# Mutations across a nanobody interface with an HTH domain-containing protein

Target, an HTH domain-containing protein from Candidatus Thorarchaeota (possibly one domain of it): MELDEIKTKTERELRYRRGRSRNYPRFKKLLAKYKEVGEPMSLEDVEKYMGVTHHTLRGYAKDLNMKMIIFTDEEGNRWLAFKEYPK

Starting nanobody, the first reference, with residues numbered sequentially along the chain: QVQLVESGGGVVQTGDSLMLSCTVSGHTSSVLTMGWFRQTPRKQREFVAAIYRAGSRTIYGNSVKGRFTVSRDNAKNMVYLRMNSLKPEDTAVYFCAVGLVAPYNVGSPSSYDYWGQGTQVTVSS

Backbone model:
């Protein structure tokens, strides 16, 4: 592995760690609000708020034992919901 | 892990009002959406009303808008359906349902995880 490739891998890992450190606590608060209010959330609004895509959000939800569900309405808007995994 | 018991059904006259109740027990902290559906022998379950957890947002089927009101009491784990100006066409078995998610499509039976056994409402002419 060339030095440039090693540096690039290290930079990606550090960026991931910094992103998760900032965003995982924010996601936990967002999930707590979702459970309190109990309404679906706009996927676009959540991605904008969190600064990450739904792929990262799904990973956070899985770590919290929550299943992320995406609904698509007739206009093509996407909505997020979350469910605890079955016991 | 969630159980539902409907009550308040019966036989009433056209124009009467009736209030249905649904008692939710078990793992109630995971319940986000509560809904009411109804069914006659010849038709699929028809969406009647739904309410999200906070209680501020309600959704109604077109055939009952303006006549029915859904509400919930989270402290008592109860959901209610007040039915006003009842018509013979409202005759059905009414089911309470709960979802462990807050779905966009509250009108779909597949969005709900637990169902009650139903209570009969019969509206006489």
């Amino acid at each position: 592995m060339e030095l440039d490739e090693i540096k690039t891998k290290t930079e990606r890992e550090l960026r991931y760690r910094r992103g998760r450190s900032r965003n995982y606590p924010r996601f936990k608060k967002l999930l707590a609000k979702y459970k309190e209010v109990g309404e679906p959330m706009s996927l676009e609004d959540v991605e904008k708020y969190m600064g990450v895509t739904h792929h990262t959000l799904r990973g956070y939800a899985k770590d919290l034992n929550m299943k992320m569900i995406i609904f698509t309405d007739e206009e093509g808007n996407r909505w997020l919901a979350f469910k605890e995994y079955p016991k | 892990q969630v159980q539902l018991v409907e009550s308040g059904g019966g036989v009433v006259q056209t124009g009467d009002s009736l209030m249905l109740s649904c008692t939710v027990s078990g793992h109630t902290s995971s319940v986000l959406t509560m809904g009411w559906f109804r069914q006659t022998p010849r038709k699929q379950r028809e969406f009647v009303a739904a309410i999200y957890r906070a209680g501020s947002r309600t959704i109604y089927g077109n055939s009952v808008k303006g006549r029915f009101t859904v509400s919930r009491d989270n402290a008592k784990n109860m959901v209610y359906l007040r039915m006003n100006s009842l018509k013979p066409e409202d005759t059905a078995v009414y089911f309470c349902a709960v979802g462990l998610v807050a779905p966009y499509n509250v009108g779909s039976p597949s969005s709900y995880d637990y169902w009650g056994q139903g209570t009969q409402v019969t509206v006489s002419s």

No experiment stands behind what follows: the structures and the binding outcomes alike are computed, not measured.

## CDR1, CDR2 and CDR3 around Tyr34 and Phe71

The first mutant is Leu32→Arg/Tyr52→Phe. In the reference, the binder's Leu32 in CDR1 rests against the target's Tyr34, while Tyr52 in CDR2 covers the target's Gly38, Glu39 and Pro40. The takeaway for Leu32→Arg/Tyr52→Phe is that predicted binding deteriorates sharply, and the reference stays. The model finds no dependable placement for either new side chain, so there are no contacts to compare. Arginine puts a charge where a greasy side chain lay against an aromatic ring, which is a plausible cost, but the pair cannot be separated.

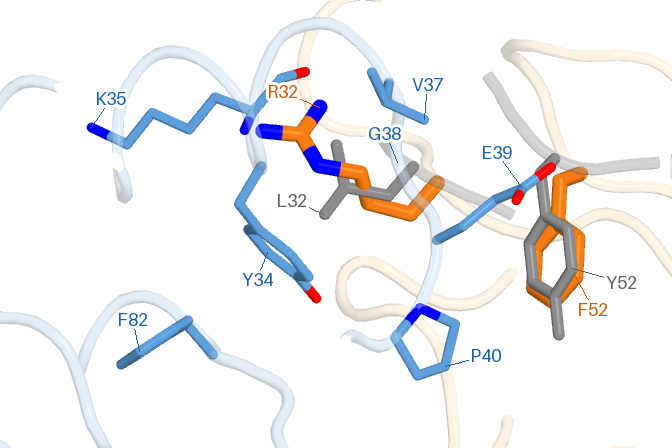
Close-up of Leu32→Arg/Tyr52→Phe, with the old side chains in gray, the new ones in orange and target residues, including Tyr34, Gly38, Glu39 and Pro40, in blue. Dashes in these pictures mark polar contacts in a single prediction; the description keeps to bonds found in a majority of the models.

The next mutation, Pro103→Leu, falls in CDR3, where the binder's Pro103 touches the target's Phe71. The Pro103→Leu mutant's predicted affinity probably sinks below that of the reference, which is kept. The modelled position of Leu103 is too uncertain to read contacts from. Both side chains are nonpolar, so lost greasiness is an unlikely cause; the inference is that proline's stiffness helps this loop hold its shape.

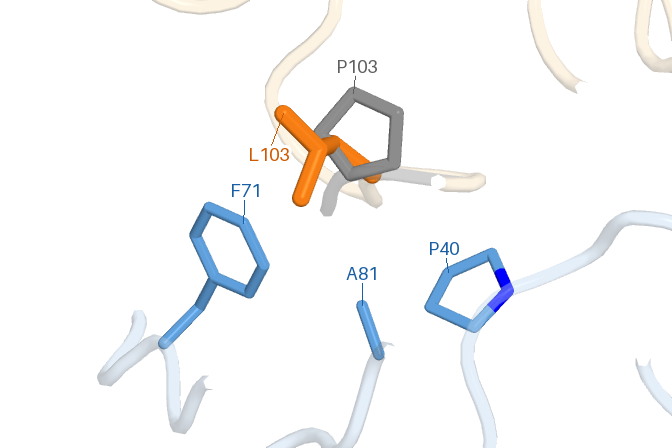
Close-up of Pro103→Leu laid onto the earlier design's pose, with the target's Pro40, Phe71 and Ala81.

Val101→Leu/Ala102→Ile enlarges two neighboring CDR3 residues. The binder's Val101 lies against the target's Lys83. Ala102 makes a backbone hydrogen bond to the target's Tyr34 and nestles against Tyr34, Gly38 and Glu39. With Val101→Leu/Ala102→Ile, the modelled complex seems far more loosely bound, and the reference does not change. Neither new residue has a reliable predicted position. Extra bulk in a closely packed stretch may be the problem, though the result cannot be assigned to one mutation.

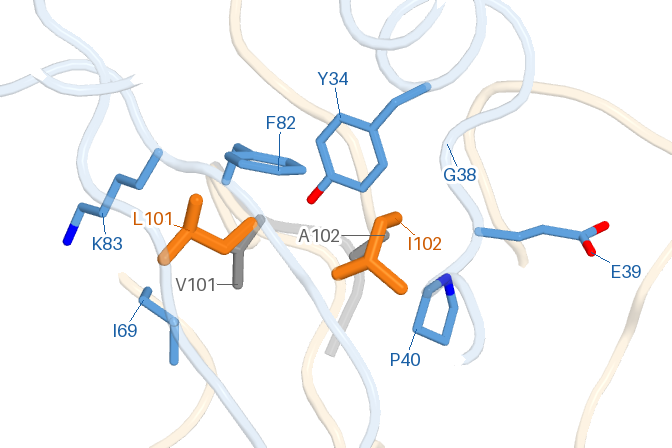
Close-up of Val101→Leu/Ala102→Ile laid onto the earlier design's pose, with target residues including Tyr34, Gly38, Glu39 and Lys83.

## CDR2 at Glu39 and CDR3 on the target's strands

Tyr52→Asn/Tyr104→Ile replaces two tyrosines. The binder's Tyr52 covers the target's Gly38, Glu39 and Pro40; Tyr104, in CDR3, lies on the target's Phe71, Asp73 and Trp79. The takeaway for Tyr52→Asn/Tyr104→Ile is that predicted binding improves, and this mutant becomes the reference. The side chain of Asn52 now hydrogen-bonds to Glu39 and to the backbone of Val37. Ile104 keeps all three of its predecessor's contacts and adds Pro40.

The whole pose also shifts. The binder's Arg53 gains a backbone-to-backbone hydrogen bond with Val37 and contact with Glu36, and Arg57 forms a salt bridge with Glu39. A polar residue near Glu39 and a greasy one on Phe71 and Trp79 both make chemical sense, but the gain belongs to the pair.

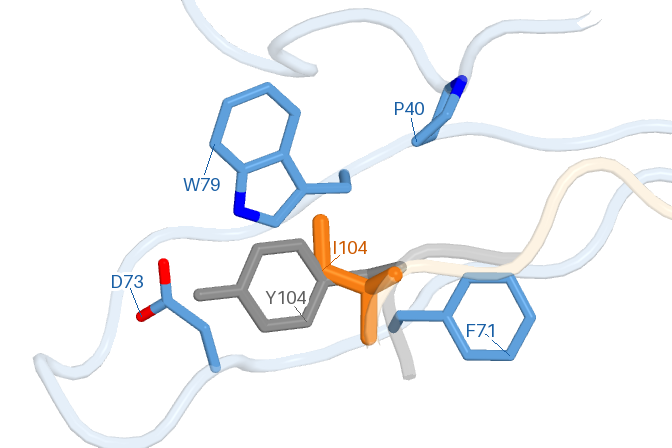
Close-up of Tyr104→Ile, with the target's Pro40, Phe71, Asp73 and Trp79.

Leu100→Asn changes another CDR3 residue, one whose side chain lies along the target's Lys83. The Leu100→Asn mutant's predicted affinity probably rises above that of the reference, and Asn100 is carried forward. Contact does not explain this, since Asn100 only grazes the target's Phe82 and Lys83. A likely reason is that a short polar side chain is more at ease than leucine beside a charged lysine.

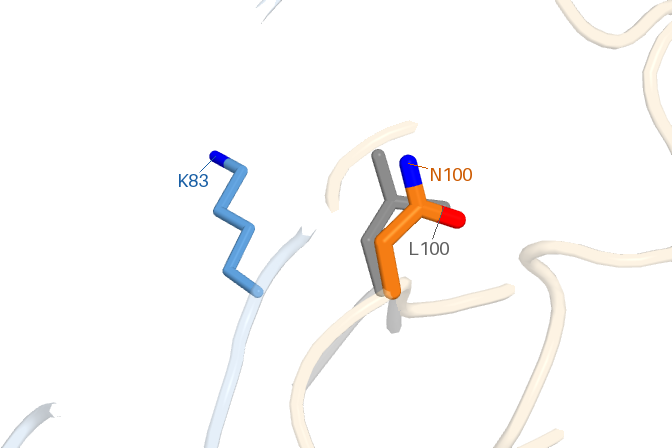
Close-up of Leu100→Asn, with the target's Lys83.

## CDR2 beside Val37 and CDR3 near Gly38

Ala54→Lys alters a small CDR2 residue. The binder's Ala54 shares a backbone-to-backbone hydrogen bond with the target's Val37 and fits against it. With Ala54→Lys, the modelled complex seems more loosely bound, so the reference remains. Both interactions with Val37 survive, and the side chain of the binder's Arg53 even gains a hydrogen bond to the backbone of the target's Lys35. However, Lys54 brings its positive charge close to the target's Lys33, and that repulsion is the likely cost.

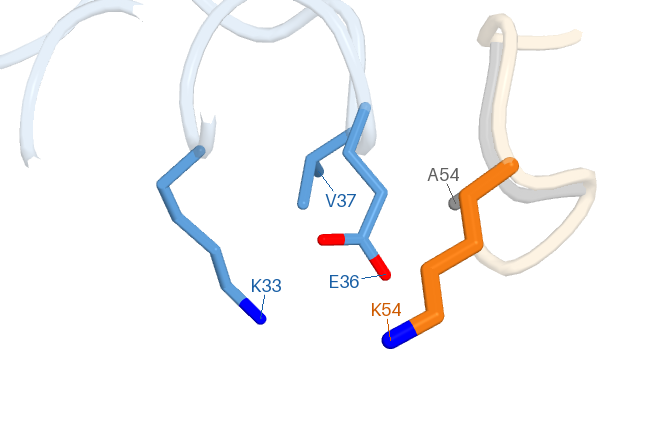
Close-up of Ala54→Lys, with the target's Lys33, Glu36 and Val37.

Ala54→Lys/Pro103→Leu combines that lysine with a CDR3 mutation. In the reference, Ala54 holds Val37 as before, and Pro103 makes slight contact with the target's Pro40 and Phe71. The takeaway for Ala54→Lys/Pro103→Leu is that predicted binding deteriorates sharply; the reference stands. Lys54 again keeps its hold on Val37 while sitting near Lys33, and Leu103 only skims Gly38 and Pro40.

The side chain of the binder's Asn52 gains a hydrogen bond to the backbone of Val37. Against that, the binder loses the hydrogen bond from His27 to Glu84, the contact of Arg53 with Glu36 and the salt bridge from Arg57 to Glu39. Lost polar and charged pairings are a reasonable explanation, shared between the two mutations.

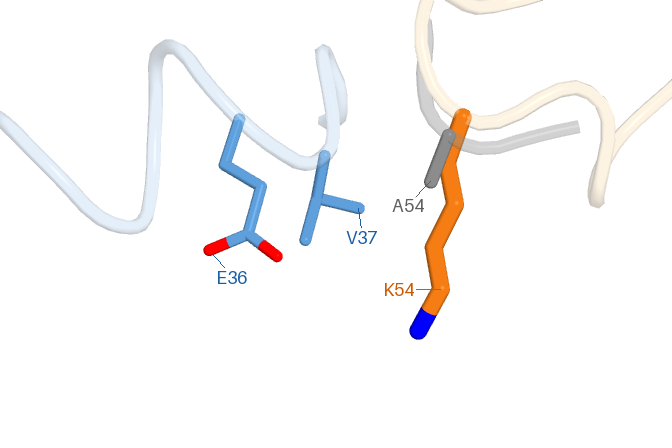
Close-up of the Ala54→Lys mutation in this double mutant, with the target's Glu36 and Val37.

Asn100→Leu/Pro103→Leu restores the starting leucine at position 100 and changes position 103 with it. The binder's Asn100 grazes the target's Phe82 and Lys83, while Pro103 lightly meets Pro40 and Phe71. The Asn100→Leu/Pro103→Leu mutant's predicted affinity probably sinks far below that of the reference, which is retained. Leu100 lies against Lys83, Leu103 forms a backbone-to-backbone hydrogen bond with Gly38, and the side chain of Asn52 bonds to the backbone of Val37. Yet the Arg57–Glu39 salt bridge disappears, as do the contacts of the binder's Val101 with the target's Ile69 and Phe71. Losing that greasy contact may outweigh the gains, but the pair shares the blame.

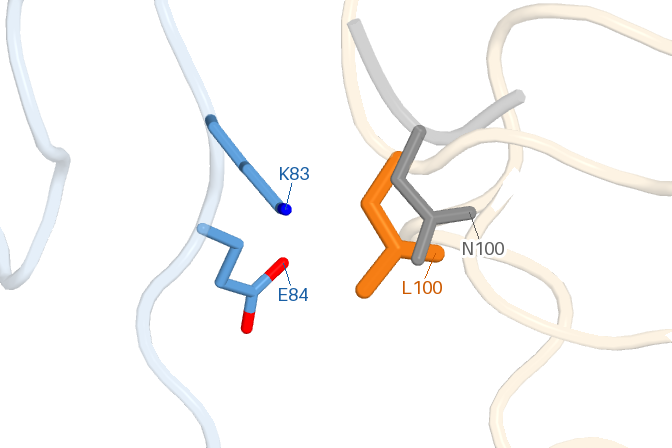
Close-up of the Asn100→Leu mutation in this double mutant, with the target's Lys83 and Glu84.

## CDR3 and CDR2 around the Gly38–Pro40 loop

Ala102→Gly trims the CDR3 residue that makes a backbone hydrogen bond to the target's Tyr34 and touches Tyr34, Gly38, Glu39 and Pro40. With Ala102→Gly, the modelled complex seems far more loosely bound, and Ala102 stays in the reference. The prediction gives Gly102 no well-defined place. Glycine removes the small side chain and makes the backbone more flexible, so a less orderly loop is a fair inference.

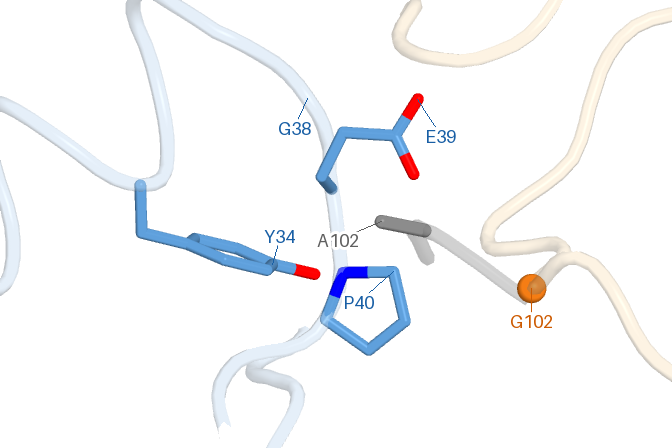
Close-up of Ala102→Gly laid onto the earlier design's pose, with the target's Tyr34, Gly38, Glu39 and Pro40.

Asn52→Gly strips the side chain from a CDR2 residue that hydrogen-bonds to the target's Glu39 and lies against it. The takeaway for Asn52→Gly is that predicted binding deteriorates sharply, leaving the reference as it is. No trustworthy contacts can be read for Gly52. Glycine has no side chain with which to replace the hydrogen bond to Glu39, which probably accounts for at least part of the loss.

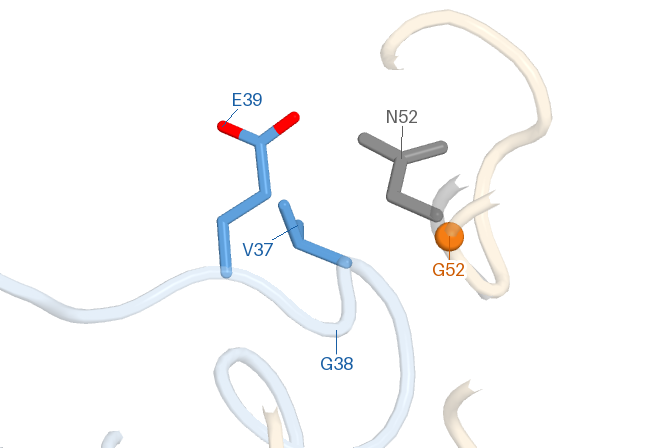
Close-up of Asn52→Gly, with the target's Val37, Gly38 and Glu39.

Pro103→Leu now appears alone in the current reference, where the binder's Pro103 has light contact with the target's Pro40 and Phe71. The Pro103→Leu mutant's predicted affinity probably sinks far below that of the reference, so proline is kept. Leu103 gains a backbone-to-backbone hydrogen bond with Gly38, the side chain of Asn52 bonds to the backbone of Val37, and Asn100 settles on Lys83. In exchange, the binder's Val101 leaves Ile69 and Phe71, and Ile104 leaves Asp73. This mutation is isolated, and its effect again suggests that a stiff proline keeps neighboring CDR3 residues in place.

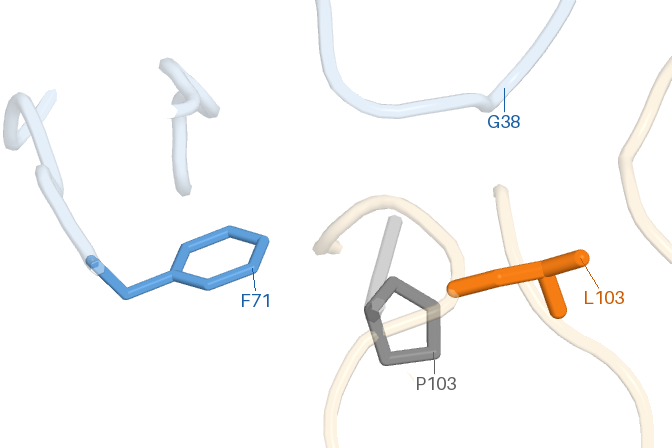
Close-up of Pro103→Leu, with the target's Gly38 and Phe71.

## CDR1 on Tyr34 and CDR2 beside Val37

Leu32→Tyr returns to CDR1, where the binder's Leu32 lies against the target's Tyr34 and Lys35. With Leu32→Tyr, the modelled complex seems more tightly bound, and the mutant becomes the reference. Tyr32 keeps both contacts and reaches Gly38 as well. Elsewhere, the side chain of Arg53 gains a hydrogen bond to the backbone of Lys35, and Val101 moves onto the target's Ala81 and Phe82. Some contacts go: Arg53 with Glu36, Val101 with Lys83, and the salt bridge between the binder's Asp113 and the target's Lys83. A broad aromatic side chain that covers more of this surface is the probable advantage.

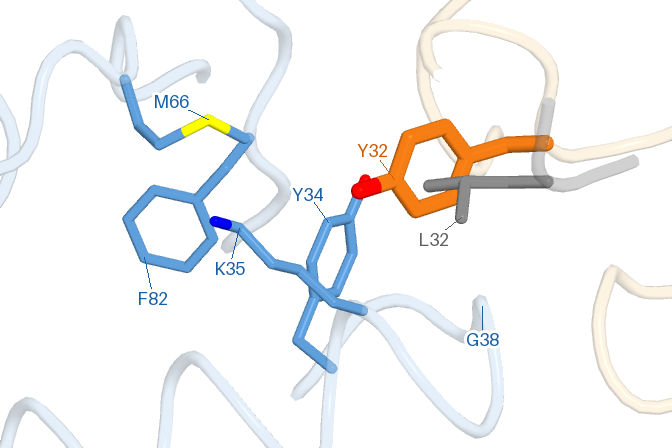
Close-up of Leu32→Tyr, with the target's Tyr34, Lys35, Gly38, Met66 and Phe82.

Ala54→Tyr/Arg57→Lys changes two CDR2 residues. The binder's Ala54 bonds through its backbone to the target's Val37 and fits against it; Arg57 contacts Glu39 and forms a salt bridge with it. The takeaway for Ala54→Tyr/Arg57→Lys is that predicted binding deteriorates sharply, and the reference holds. Neither new side chain is placed with any certainty. Lysine preserves the positive charge at position 57, so tyrosine's bulk at position 54 is the more obvious suspect, although this pair alone cannot settle it.

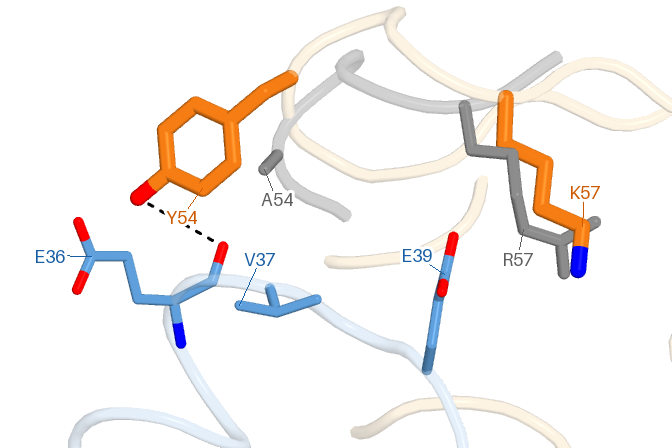
Close-up of Ala54→Tyr/Arg57→Lys, with the target's Glu36, Val37 and Glu39.

## CDR3 on the strands, with CDR1 and CDR2 alongside

Ile104→Tyr restores the starting residue at a CDR3 position where the binder's Ile104 covers the target's Pro40, Phe71, Asp73 and Trp79. The Ile104→Tyr mutant's predicted affinity probably sinks below that of the reference, and isoleucine stays. Tyr104 still meets Phe71, Asp73 and Trp79 but no longer touches Pro40. The compact, fully greasy side chain seems to suit this patch better than the larger one with its polar hydroxyl.

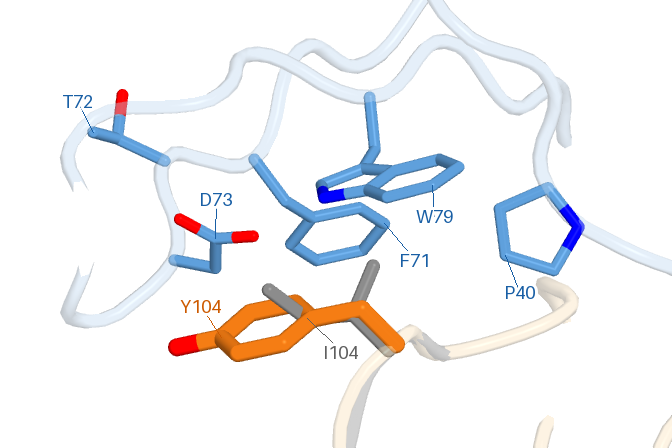
Close-up of Ile104→Tyr, with the target's Pro40, Phe71, Thr72, Asp73 and Trp79.

Tyr32→Lys/Asn100→Gln pairs a CDR1 mutation with one in CDR3. The binder's Tyr32 covers the target's Tyr34, Lys35 and Gly38, and Asn100 grazes Phe82 and Lys83. With Tyr32→Lys/Asn100→Gln, the modelled complex seems far more loosely bound, and the reference is unchanged. The predicted positions of both new residues are too vague to interpret. Lys32 would give up an aromatic ring and add positive charge near the target's Lys35, a likely penalty, but the two effects are entangled.

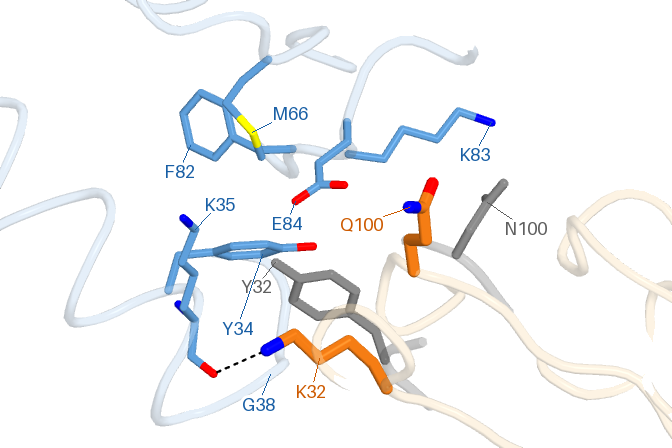
Close-up of Tyr32→Lys/Asn100→Gln, with target residues including Tyr34, Lys35, Gly38, Phe82 and Lys83.

Asn100→Gln tests the CDR3 half of that pair alone, at the residue that brushes the target's Phe82 and Lys83. The takeaway for Asn100→Gln is that predicted binding deteriorates, so asparagine remains. Gln100 makes fuller contact with Lys83, and Val101 touches Lys83 too. But Val101 gives up Ala81 and Phe82, and the hydrogen bond from the binder's His27 to Glu84 is lost. The longer side chain, though still polar, appears to disturb better contacts around it.

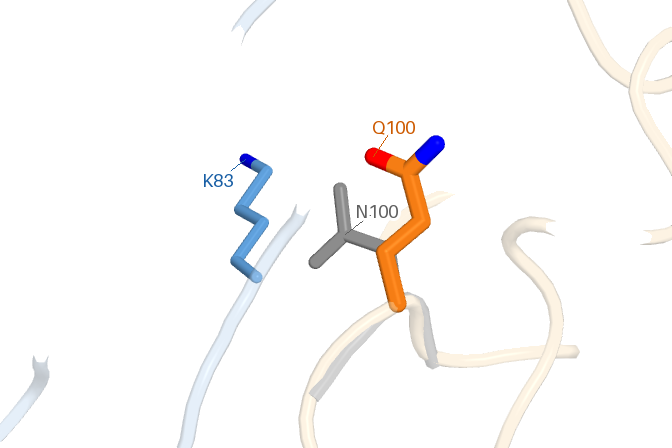
Close-up of Asn100→Gln, with the target's Lys83.

Asn100→Lys puts a charged residue at the same CDR3 position, again replacing light contact with the target's Phe82 and Lys83. The Asn100→Lys mutant's predicted affinity probably sinks far below that of the reference, which is kept. No firm position emerges for Lys100. Repulsion between two positive charges, Lys100 and the target's Lys83, is the simplest inference.

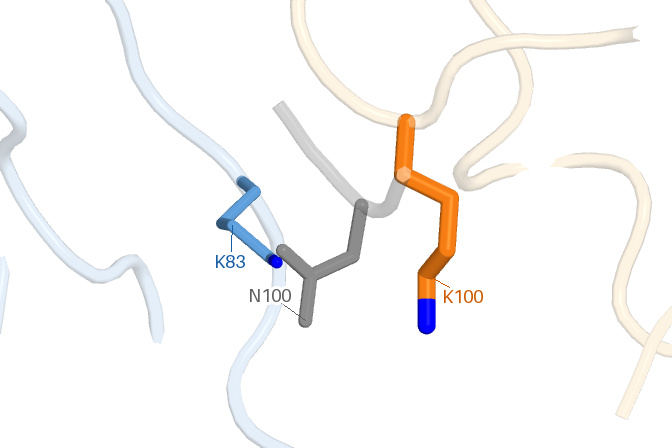
Close-up of Asn100→Lys, with the target's Lys83.

Ala54→Tyr isolates one of the earlier CDR2 mutations, at the binder residue that bonds backbone to backbone with the target's Val37 and fits against it. With Ala54→Tyr, the modelled complex seems far more loosely bound, and Ala54 stays. Tyr54 has no clear predicted placement. Arg57 is untouched here, so tyrosine at position 54 is damaging by itself, probably because it is too large for the space beside Val37.

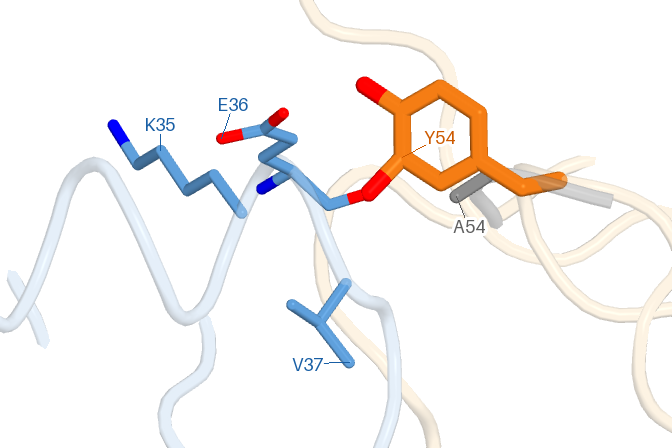
Close-up of Ala54→Tyr, with the target's Lys35, Glu36 and Val37.

## The complete interface

The best design overall is the Leu32→Tyr mutant, which also carries Tyr52→Asn, Tyr104→Ile and Leu100→Asn. It is predicted to bind far better than the starting nanobody, with a confidently modelled interface.

Final nanobody: QVQLVESGGGVVQTGDSLMLSCTVSGHTSSVYTMGWFRQTPRKQREFVAAINRAGSRTIYGNSVKGRFTVSRDNAKNMVYLRMNSLKPEDTAVYFCAVGNVAPINVGSPSSYDYWGQGTQVTVSS

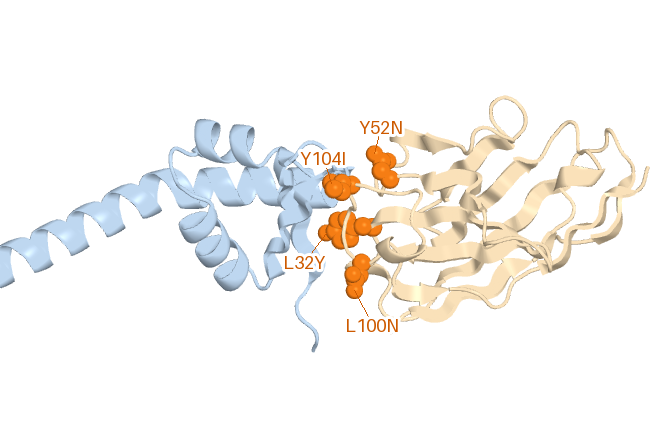
The whole final complex, with the target in pale blue, the binder in pale orange and the side chains that differ from the start as orange spheres.

## What this target wants from a binder

The predictions favor a broad aromatic side chain at binder position 32, over the target's Tyr34, Lys35 and Gly38. Tyrosine outdoes leucine there, while arginine and lysine appear only in failing pairs, so the case against positive charge is suggestive.

Beside Glu39, position 52 needs a side chain: asparagine can hydrogen-bond, and glycine is costly. Asparagine's edge over tyrosine is unproven, because it arrives with another mutation. Arg57 complements Glu39 with its opposite charge, but its replacement by lysine is never tested alone. Position 54, against Val37, favors small alanine over lysine or tyrosine.

In CDR3, position 104 favors greasy isoleucine over tyrosine on Pro40, Phe71 and Trp79. Ala102 is best left alone: glycine is harmful by itself, and isoleucine fails alongside a second change. Pro103 is worth keeping despite its light contact, since leucine there hurts even as a single mutation. Near Lys83, position 100 favors short, polar asparagine; leucine, glutamine and especially lysine are less suitable. More contact at that edge is no guarantee of a better predicted complex.